# Reading a nanobody interface, one swap at a time

Target, an ABM domain-containing protein from Actinomycetota: MAAAIFEAALSAEQAAKLARLMEEGRSTRPAGVLTVALLYDGDRGQLVAIWKSRDALEQYVSETEVPRGRELMRKVGVEPTMTIVDVLDLG

Starting binder, a nanobody: QVQLQESGGGLVQAGGSLRLSCAASGNTFSIFSMGWYRQAPGKEREFVAGIYSKGASYADSVKGRFTISRDNAKNTVYLQMNSLKPEDTAVYYCAAKDRRRLDTYWGQGTQVTVSS

This is the structural model for those sequences.
């Protein structure tokens, strides 16, 4: 399993709007995505997408000019950073 | 910090072939994917082919006609384009994807023109 992590500074209004966009688009998530979480500490937001495999995640990112996490964050007015990491354990 | 240098575009008759090359230089240690997008006039840029850690993928419109390959020693990817059609006419852009920043590095593009 692997994760894509999109991170940006978000205002409370931006975080709330992002959460709404994610709920509205839940049924259209890429097939390789197992689950998605949006984390917010009052300053920074992290959109974490867990993928069934690193290969599926890499294939998706290779085929996609603007990954969905970046697209969503741009819709609320921010430019995220992204990392791809391994998921060593998922309880 | 990554520069992409493309070559191999040109004019070709329908049914012909071209081979595009893209060499990556600079700080390439976190690049996990290289590939090709294309943009025809008045259309959105679209994925053509990409190579990543353990595989390659192709747009349906080019599957069976185009082949992507890489030379890791040279940080270079190639797109062999066979059985070219007029609808393949576009500017072809090399793209490299960075695992750490999700920055897509783009080449300047190379024109491919397929005449009937």
């Amino acid at each position: 399993m692997a994760a894509a992590i999109f991170e940006a500074a978000l205002s409370a209004e931006q975080a709330a709007k992002l959460a709404r966009l994610m709920e509205e688009g839940r049924s259209t998530r890429p097939a390789g995505v197992l689950t998605v979480a949006l984390l917010y500490d009052g300053d920074r937001g992290q959109l974490v997408a867990i993928w069934k495999s690193r290969d599926a995640l890499e294939q998706y990112v290779s085929e996609t000019e603007v990954p969905r996490g970046r697209e969503l964050m741009r819709k609320v007015g921010v430019e995220p950073t992204m990392t791809i990491v391994d998921v060593l354990d998922l309880g | 910090q990554v520069q992409l240098q493309e070559s191999g575009g040109g004019l070709v008759q329908a049914g012909g072939s071209l081979r595009l090359s893209c060499a990556a230089s600079g700080n390439t240690f976190s690049i996990f994917s290289m590939g090709w997008y294309r943009q025809a006039p008045g259309k959105e840029r679209e994925f053509v082919a990409g190579i990543y850690s353990k595989g390659a993928s192709y747009a349906d419109s080019v599957k069976g006609r185009f082949t992507i390959s890489r030379d890791n020693a040279k940080n270079t990817v190639y797109l062999q384009m066979n059985s070219l059609k007029p609808e393949d006419t576009a500017v072809y852009y090399c793209a490299a994807k960075d695992r750490r920043r999700l920055d897509t590095y783009w080449g300047q593009g190379t024109q491919v023109t397929v005449s009937s």

What does the site look like? The target offers a helical stretch (D55, E58, Q59, V61, S62, E63), a neighboring loop (T64, E65, P67), R70 on a helix, P80 in a loop and a strand running from T81 to I84. Acidic side chains sit beside greasy ones.

How does the starting binder sit there? F32 in CDR1 packs on E58, V61 and I84. In CDR2, Y52 packs on E58 and Q59 and hydrogen-bonds to Q59, while S53 bonds to E58 and S57 to E63. In CDR3, K97 reaches the backbone of V61 and T64, and L102 packs on F6, P67, R70 and M82. The framework adds Y37, F47, W106 and R45, which forms a salt bridge with E65.

Binder residues are numbered straight along the chain, not by an antibody scheme. All structures and changes in affinity here are computed, not measured, so each is a prediction. Every step starts from the incumbent, the best design so far.

## 1. What happens when Y52N in CDR2 joins R100D in CDR3?

Predicted affinity falls sharply, and the incumbent stays. Y52 had been packing on the target's E58 and Q59 and bonding to Q59, whereas R100 only grazed M82 and T83. The model finds no dependable placement for either new side chain. Asparagine lacks tyrosine's ring, which may explain part of the loss, but the pair cannot be separated.

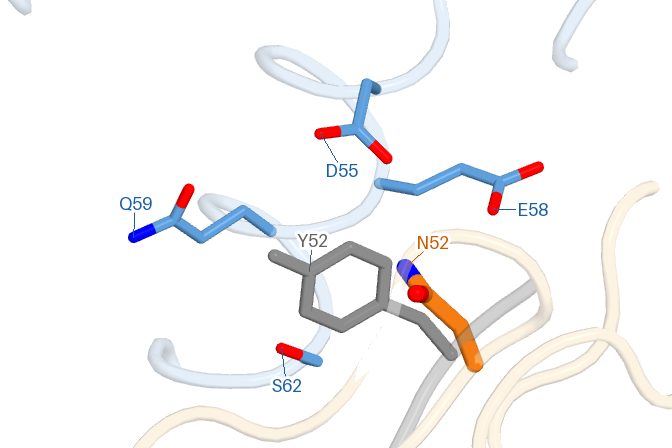
Y52N laid onto the earlier design's pose, with the target's D55, E58, Q59 and S62. Only one of the repeated predictions is pictured each time, with dashes for its possible hydrogen bonds; the text follows the consensus of the predictions, so the two can differ.

## 2. What do S33Q in CDR1 and R99F in CDR3 do together?

The pair leaves predicted affinity far lower, so neither swap is kept. S33 made only slight contact with the target's S62. R99 shared a backbone-to-backbone hydrogen bond with I84 while sitting near R54, another positive charge. Removing that like charge might have been expected to help. The new pose is too uncertain to show why it doesn't, though both replacements are a poor match in size or polarity for what they replace.

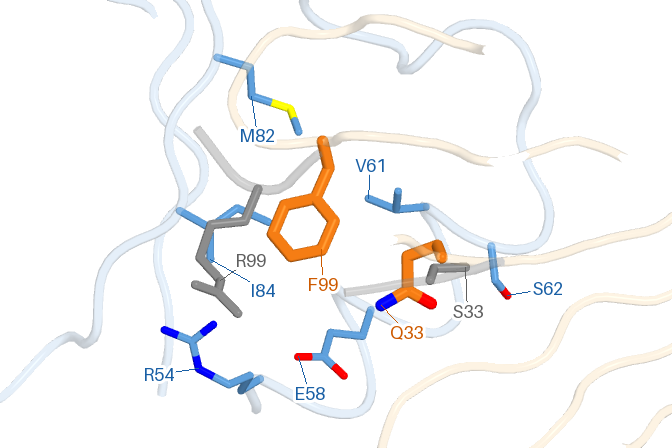
S33Q and R99F, with the target's R54, E58, V61, S62, M82 and I84.

## 3. How does CDR3 respond to K97I plus D103K?

It responds with a large drop in predicted affinity; the incumbent is unchanged. The side chain of K97 had been hydrogen-bonding to the backbone of the target's V61 and T64 and packing on V61. Isoleucine can still offer grease but not those bonds, a likely cost. D103 lay close to R70, where lysine brings like charge instead of opposite. The modelled placement of both is unsure, and their shares remain unknown.

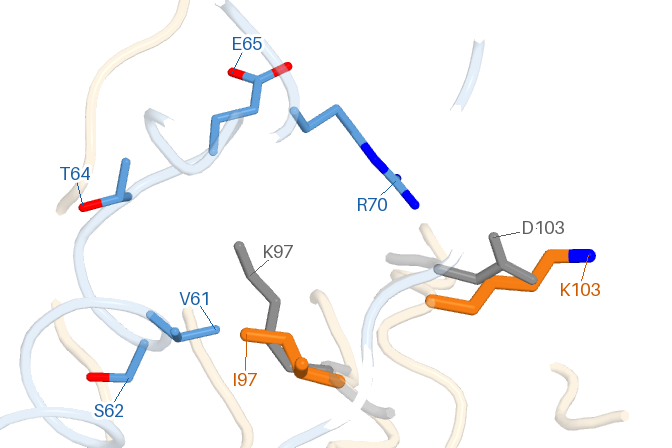
K97I and D103K laid onto the earlier design's pose, with the target's V61, S62, T64, E65 and R70.

## 4. Can L102S and T104R, both in CDR3, be accommodated?

Not according to the model: predicted affinity is much lower, and the swaps are dropped. L102 was packing on the target's F6, P67, R70 and M82, with its backbone bonded to R70. Serine is small and polar, so it probably gives up most of that greasy contact. T104 just touched E65, an acid that arginine might attract, yet any such gain does not rescue the pair. No reliable new contacts can be read.

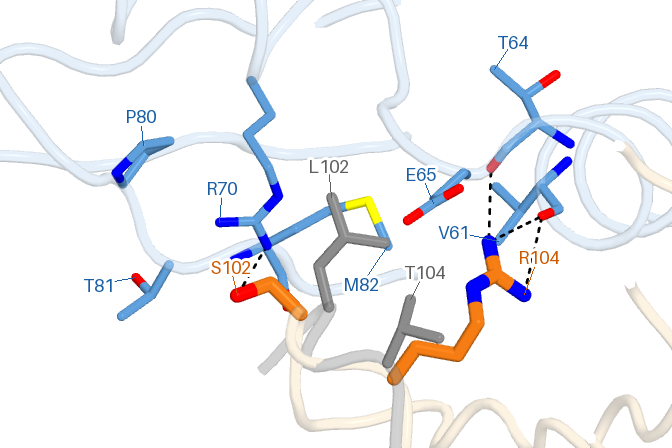
L102S and T104R, with the target's V61, T64, E65, R70, P80, T81 and M82.

## 5. What if S33T in CDR1 is combined with R100I and L102I in CDR3?

Predicted affinity falls, though less steeply than in the earlier steps, and the incumbent holds. T33 now packs on the target's S62, and I100 grazes M82 and T83 just as R100 did. I102 keeps its backbone bond to R70 and gains one with M82, but its packing moves to M82 and I84, leaving F6, P67 and R70. R101 loses its own backbone bond with M82. That rearrangement may be the cost, but three swaps arrive at once.

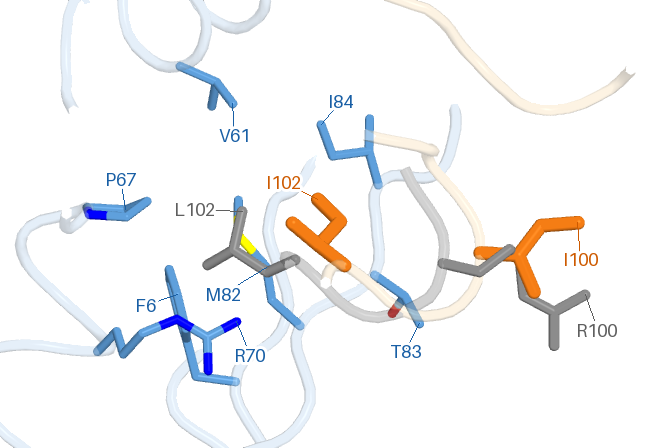
L102I and R100I, with the target's F6, V61, P67, R70, M82, T83 and I84.

## 6. Do S53A in CDR2, R99D and T104V in CDR3 suit the site?

Predicted affinity is far lower with all three, and none is carried forward. S53 had bonded to the target's E58 through both backbone and side chain, R99 had a backbone bond with I84, and T104 lightly touched E65. Aspartate at 99 would put opposite charge near R54, but that attraction is evidently not enough to save the trio. With no trustworthy pose, the blame cannot be assigned.

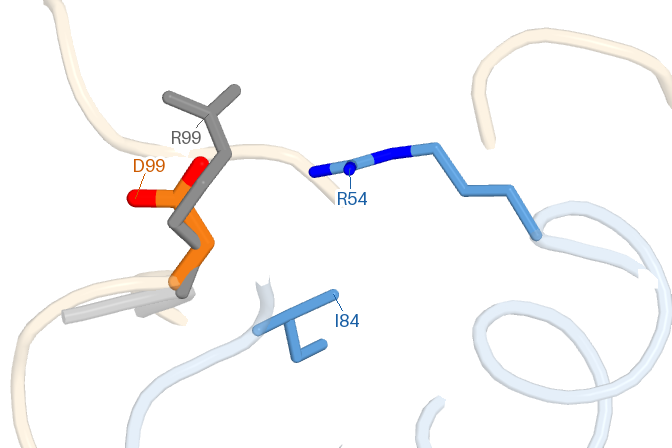
R99D, with the target's R54 and I84.

## 7. What becomes of Y52N when its partner is R101P in CDR3?

The result is again lower predicted affinity, by a moderate margin, and the incumbent remains. This time the pose is readable. N52 keeps the hydrogen bond to the target's Q59 but loses the packing on E58 and Q59. P101 loses the backbone bond with M82, in keeping with proline's reduced capacity for such bonds. New salt bridges from K54 to D55 and from R99 to E58 do not compensate, while F32 lets go of I84, F47 of S62 and the backbone of S53 of E58.

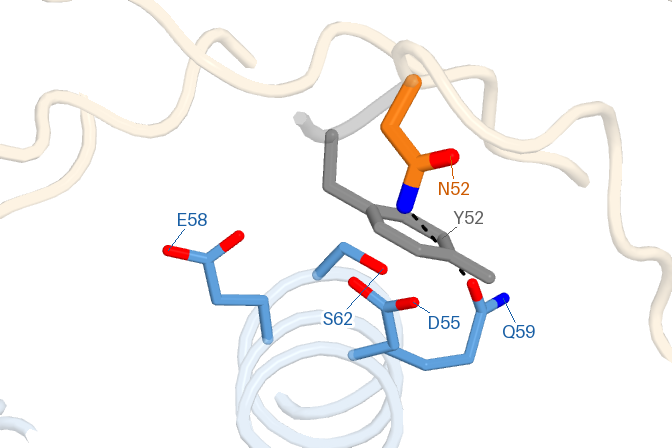
Y52N, with the target's D55, E58, Q59 and S62.

## 8. Does F32L in CDR1 work alongside R100D in CDR3?

Together they lower predicted affinity, and the incumbent is kept. L32 barely meets the target's E58, V61 and I84, where F32 had packed; the loss of an aromatic ring is a plausible reason. D100 makes the same faint contact with M82 and T83 as R100. Elsewhere, Y37 drops its bonds to the backbone of S62 and T64, and F47 leaves S62. Y52 and S57 gain packing, and K97 gains a bond to the backbone of E65, without offsetting the fall.

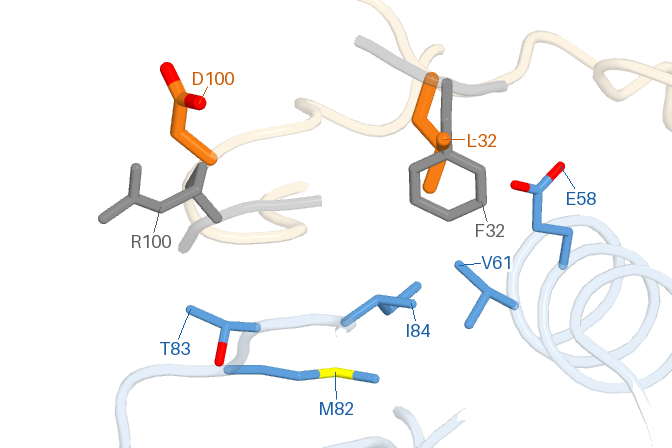
F32L and R100D, with the target's E58, V61, M82, T83 and I84.

## 9. Is there room for F32Y, Y52W and T104Y?

The computed answer is a steep fall in affinity, so the incumbent stands. All three swaps, in CDR1, CDR2 and CDR3 respectively, add size. F32 had packed on the target's E58, V61 and I84, Y52 had held E58 and Q59, and T104 had only brushed E65. Crowding is a reasonable suspicion, and tryptophan also lacks the hydroxyl of tyrosine. The model settles on no clear pose, so this stays an inference.

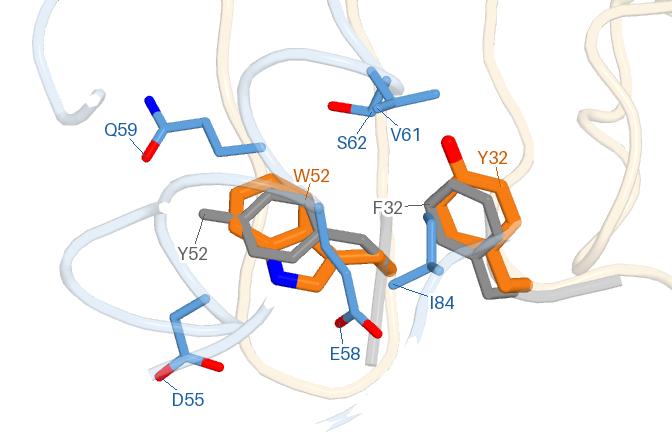
Y52W and F32Y, with the target's D55, E58, Q59, V61, S62 and I84.

## 10. How does Y52N fare beside R101E in CDR3?

Predicted affinity drops heavily, and the swaps go no further. The packing and hydrogen bond of Y52 at the target's E58 and Q59 are no longer reliably placed, nor is the backbone bond between position 101 and M82. Glutamate reverses the charge of arginine, which may sit badly against a site rich in acids. Since Y52N is present too, the charge reversal cannot be judged alone.

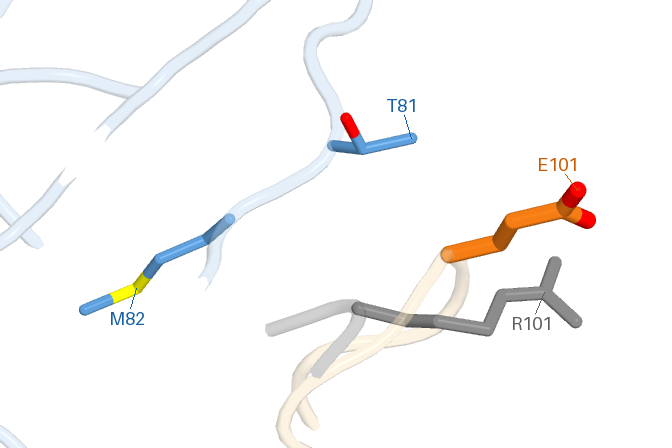
R101E, with the target's T81 and M82.

## 11. Can F32H and Y52L replace the two aromatic residues?

Predicted affinity is much lower, leaving the incumbent in place. F32 supplied a greasy ring against the target's E58, V61 and I84; histidine keeps a ring but is more polar. Leucine at 52 keeps grease but has neither the ring of tyrosine nor a group to hydrogen-bond with Q59. Either change could plausibly hurt, and the uncertain pose does not tell them apart.

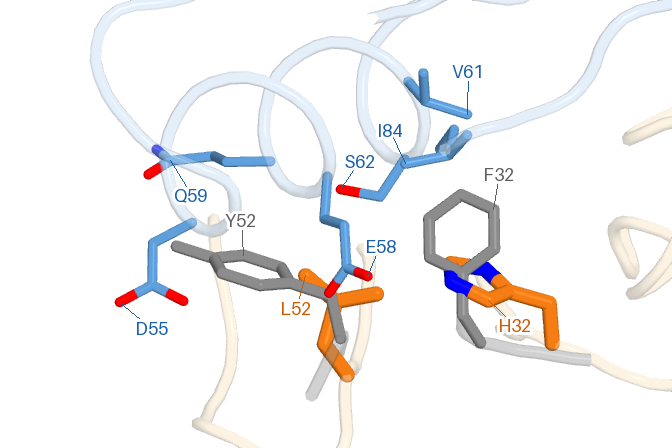
Y52L and F32H, with the target's D55, E58, Q59, V61, S62 and I84.

## 12. What do S57T in CDR2 and L102I in CDR3 bring?

Predicted affinity rises, and both swaps enter the new incumbent. T57 keeps the hydrogen bond to the target's E63 and now packs on Q59 as well as E63, which fits threonine's slightly larger side chain. I102 retains its backbone bond to R70 and packs on R70, P80 and T81. S33 gains a bond to S62, while Y37 loses one to the backbone of T64. L102I also featured in step 5's fall, so it is no guaranteed gain by itself.

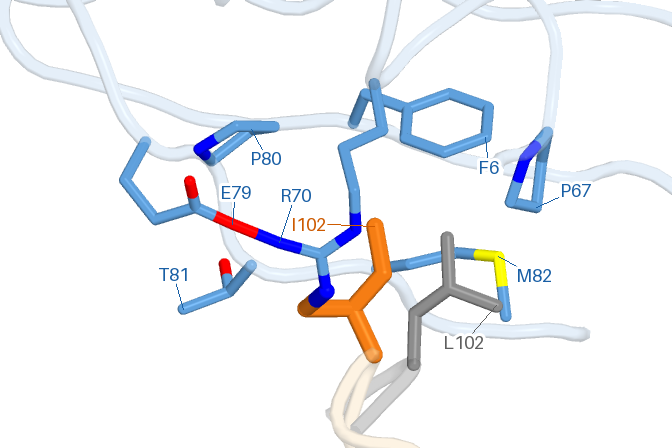
L102I, with the target's F6, P67, R70, E79, P80, T81 and M82.

## 13. Does the new incumbent tolerate S53N in CDR2 and R100I in CDR3?

The model says affinity falls, so both swaps are set aside. N53 only skims the target's E58, where S53 had made two kinds of hydrogen bond. I100 stays at the margin, near M82 and T83. S33 also loses its bond to S62, F47 its packing on S62, and I102 its packing on P80. The lost polar contacts offer a likely reason, but not one that can be pinned on a single swap.

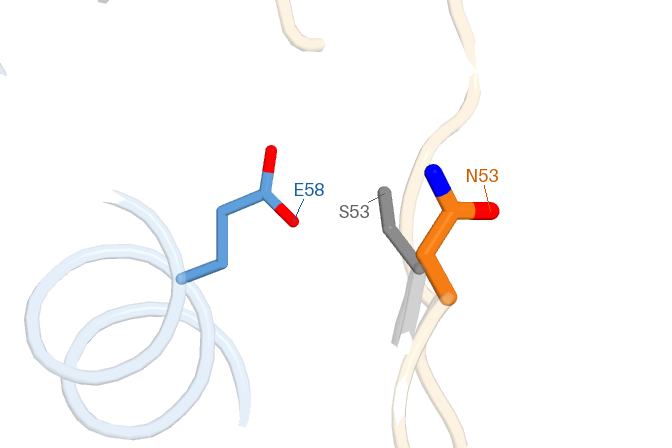
S53N, with the target's E58.

## 14. What if F32L is paired with R101N in CDR3?

Here predicted affinity rises, and the pair joins the incumbent. L32 packs on the target's E58 alone, no longer on V61 or I84. N101 does more than R101 did: its side chain bonds to the backbone of M82, and its own backbone bonds to R70. A compact polar side chain plausibly suits that spot. S33 now packs on S62, K54 on D55 and I102 on V61, while S33 and S53 each lose a hydrogen bond and F47 leaves S62. F32L fell with R100D in step 8, so its partner may matter.

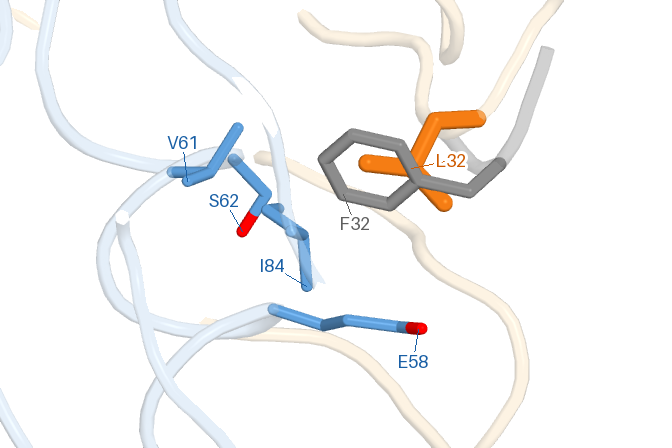
F32L, with the target's E58, V61, S62 and I84.

## 15. How do S33T in CDR1 and S53N with K54G in CDR2 fare?

Predicted affinity is higher, and all three swaps are carried forward. The contacts do not explain it. T33 packs on the target's S62 as S33 did, N53 trades a hydrogen bond to E58 for a passing touch, and G54 nearly gives up D55. On paper that is a thinner interface. S33T and S53N were each part of an earlier fall, so their effect seems to depend on company.

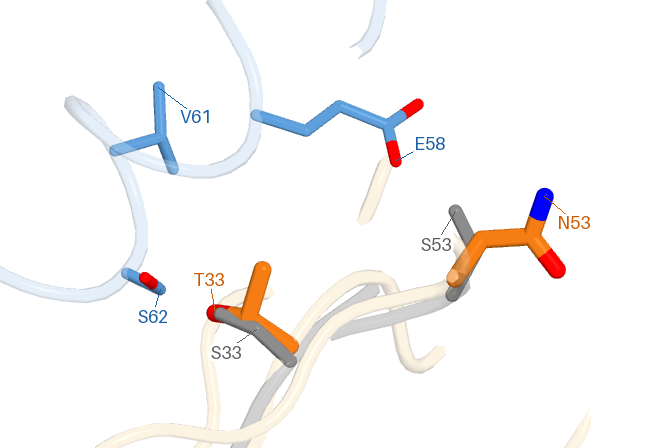
S33T and S53N, with the target's E58, V61 and S62.

## 16. What do T28V in CDR1 and R100I in CDR3 change?

They raise predicted affinity, and the design with both becomes the incumbent. Again the contacts give no reason: position 28 has no steady contact with the target before or after, and I100 grazes M82 and T83 exactly as R100 did. R100I was present in two earlier falls, so it is better read as tolerated here than as a dependable improvement.

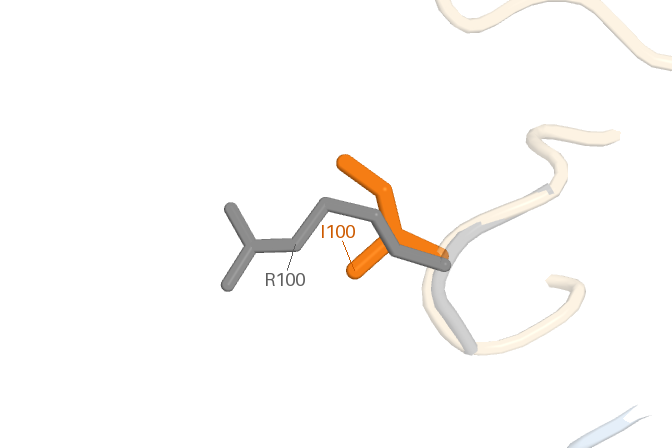
R100I, with no target residue close enough to be drawn.

## Where does the design end up?

The last incumbent is the best overall, with predicted affinity far higher than the start's. It carries T28V, F32L, S33T, S53N, K54G, S57T, R100I, R101N and L102I.

Best design: QVQLQESGGGLVQAGGSLRLSCAASGNVFSILTMGWYRQAPGKEREFVAGIYNGGATYADSVKGRFTISRDNAKNTVYLQMNSLKPEDTAVYYCAAKDRINIDTYWGQGTQVTVSS

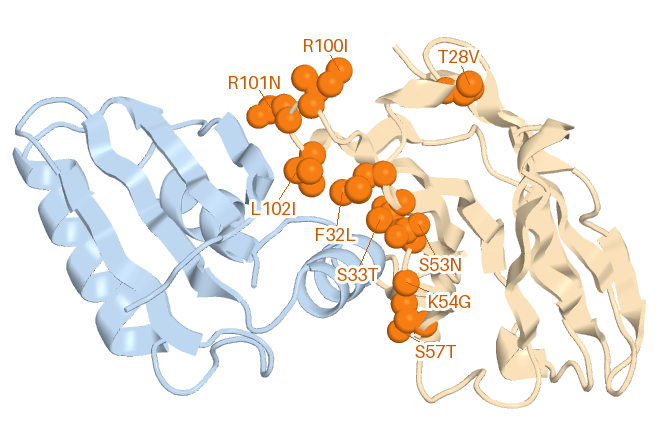
The whole final complex, target pale blue and binder pale orange, with the side chains that differ from the start as orange spheres.

## What does this target want from a binder?

The predictions favor a tyrosine at 52, packing on D55, E58 and Q59 and bonding to Q59. Asparagine, tryptophan and leucine there all accompany falls, though never alone. They also favor keeping K97, whose side chain bonds to the backbone of T64 and E65 and packs on V61; its one replacement, isoleucine, came with a steep fall. Around them, Y37, R45 and W106 hold E65, and F47 packs on E63.

Position 102 wants a greasy side chain: isoleucine ends up against V61, M82 and I84, while serine accompanies a large fall. Threonine suits 57, where it meets Q59 and E63. Asparagine suits 101, whereas proline and glutamate there both came with losses. At 32, leucine is accepted in the right company, but histidine and tyrosine were not. At 33, small threonine sits on S62, while bulkier glutamine fared badly.

What is best avoided? The predictions speak against aspartate at 100, phenylalanine or aspartate at 99, and arginine, valine or tyrosine at 104, always with the caution that other swaps came along. The gains at 28, 53, 54 and 100 lack a contact-based explanation, so they are weaker guides than the anchors at 52, 97 and 102.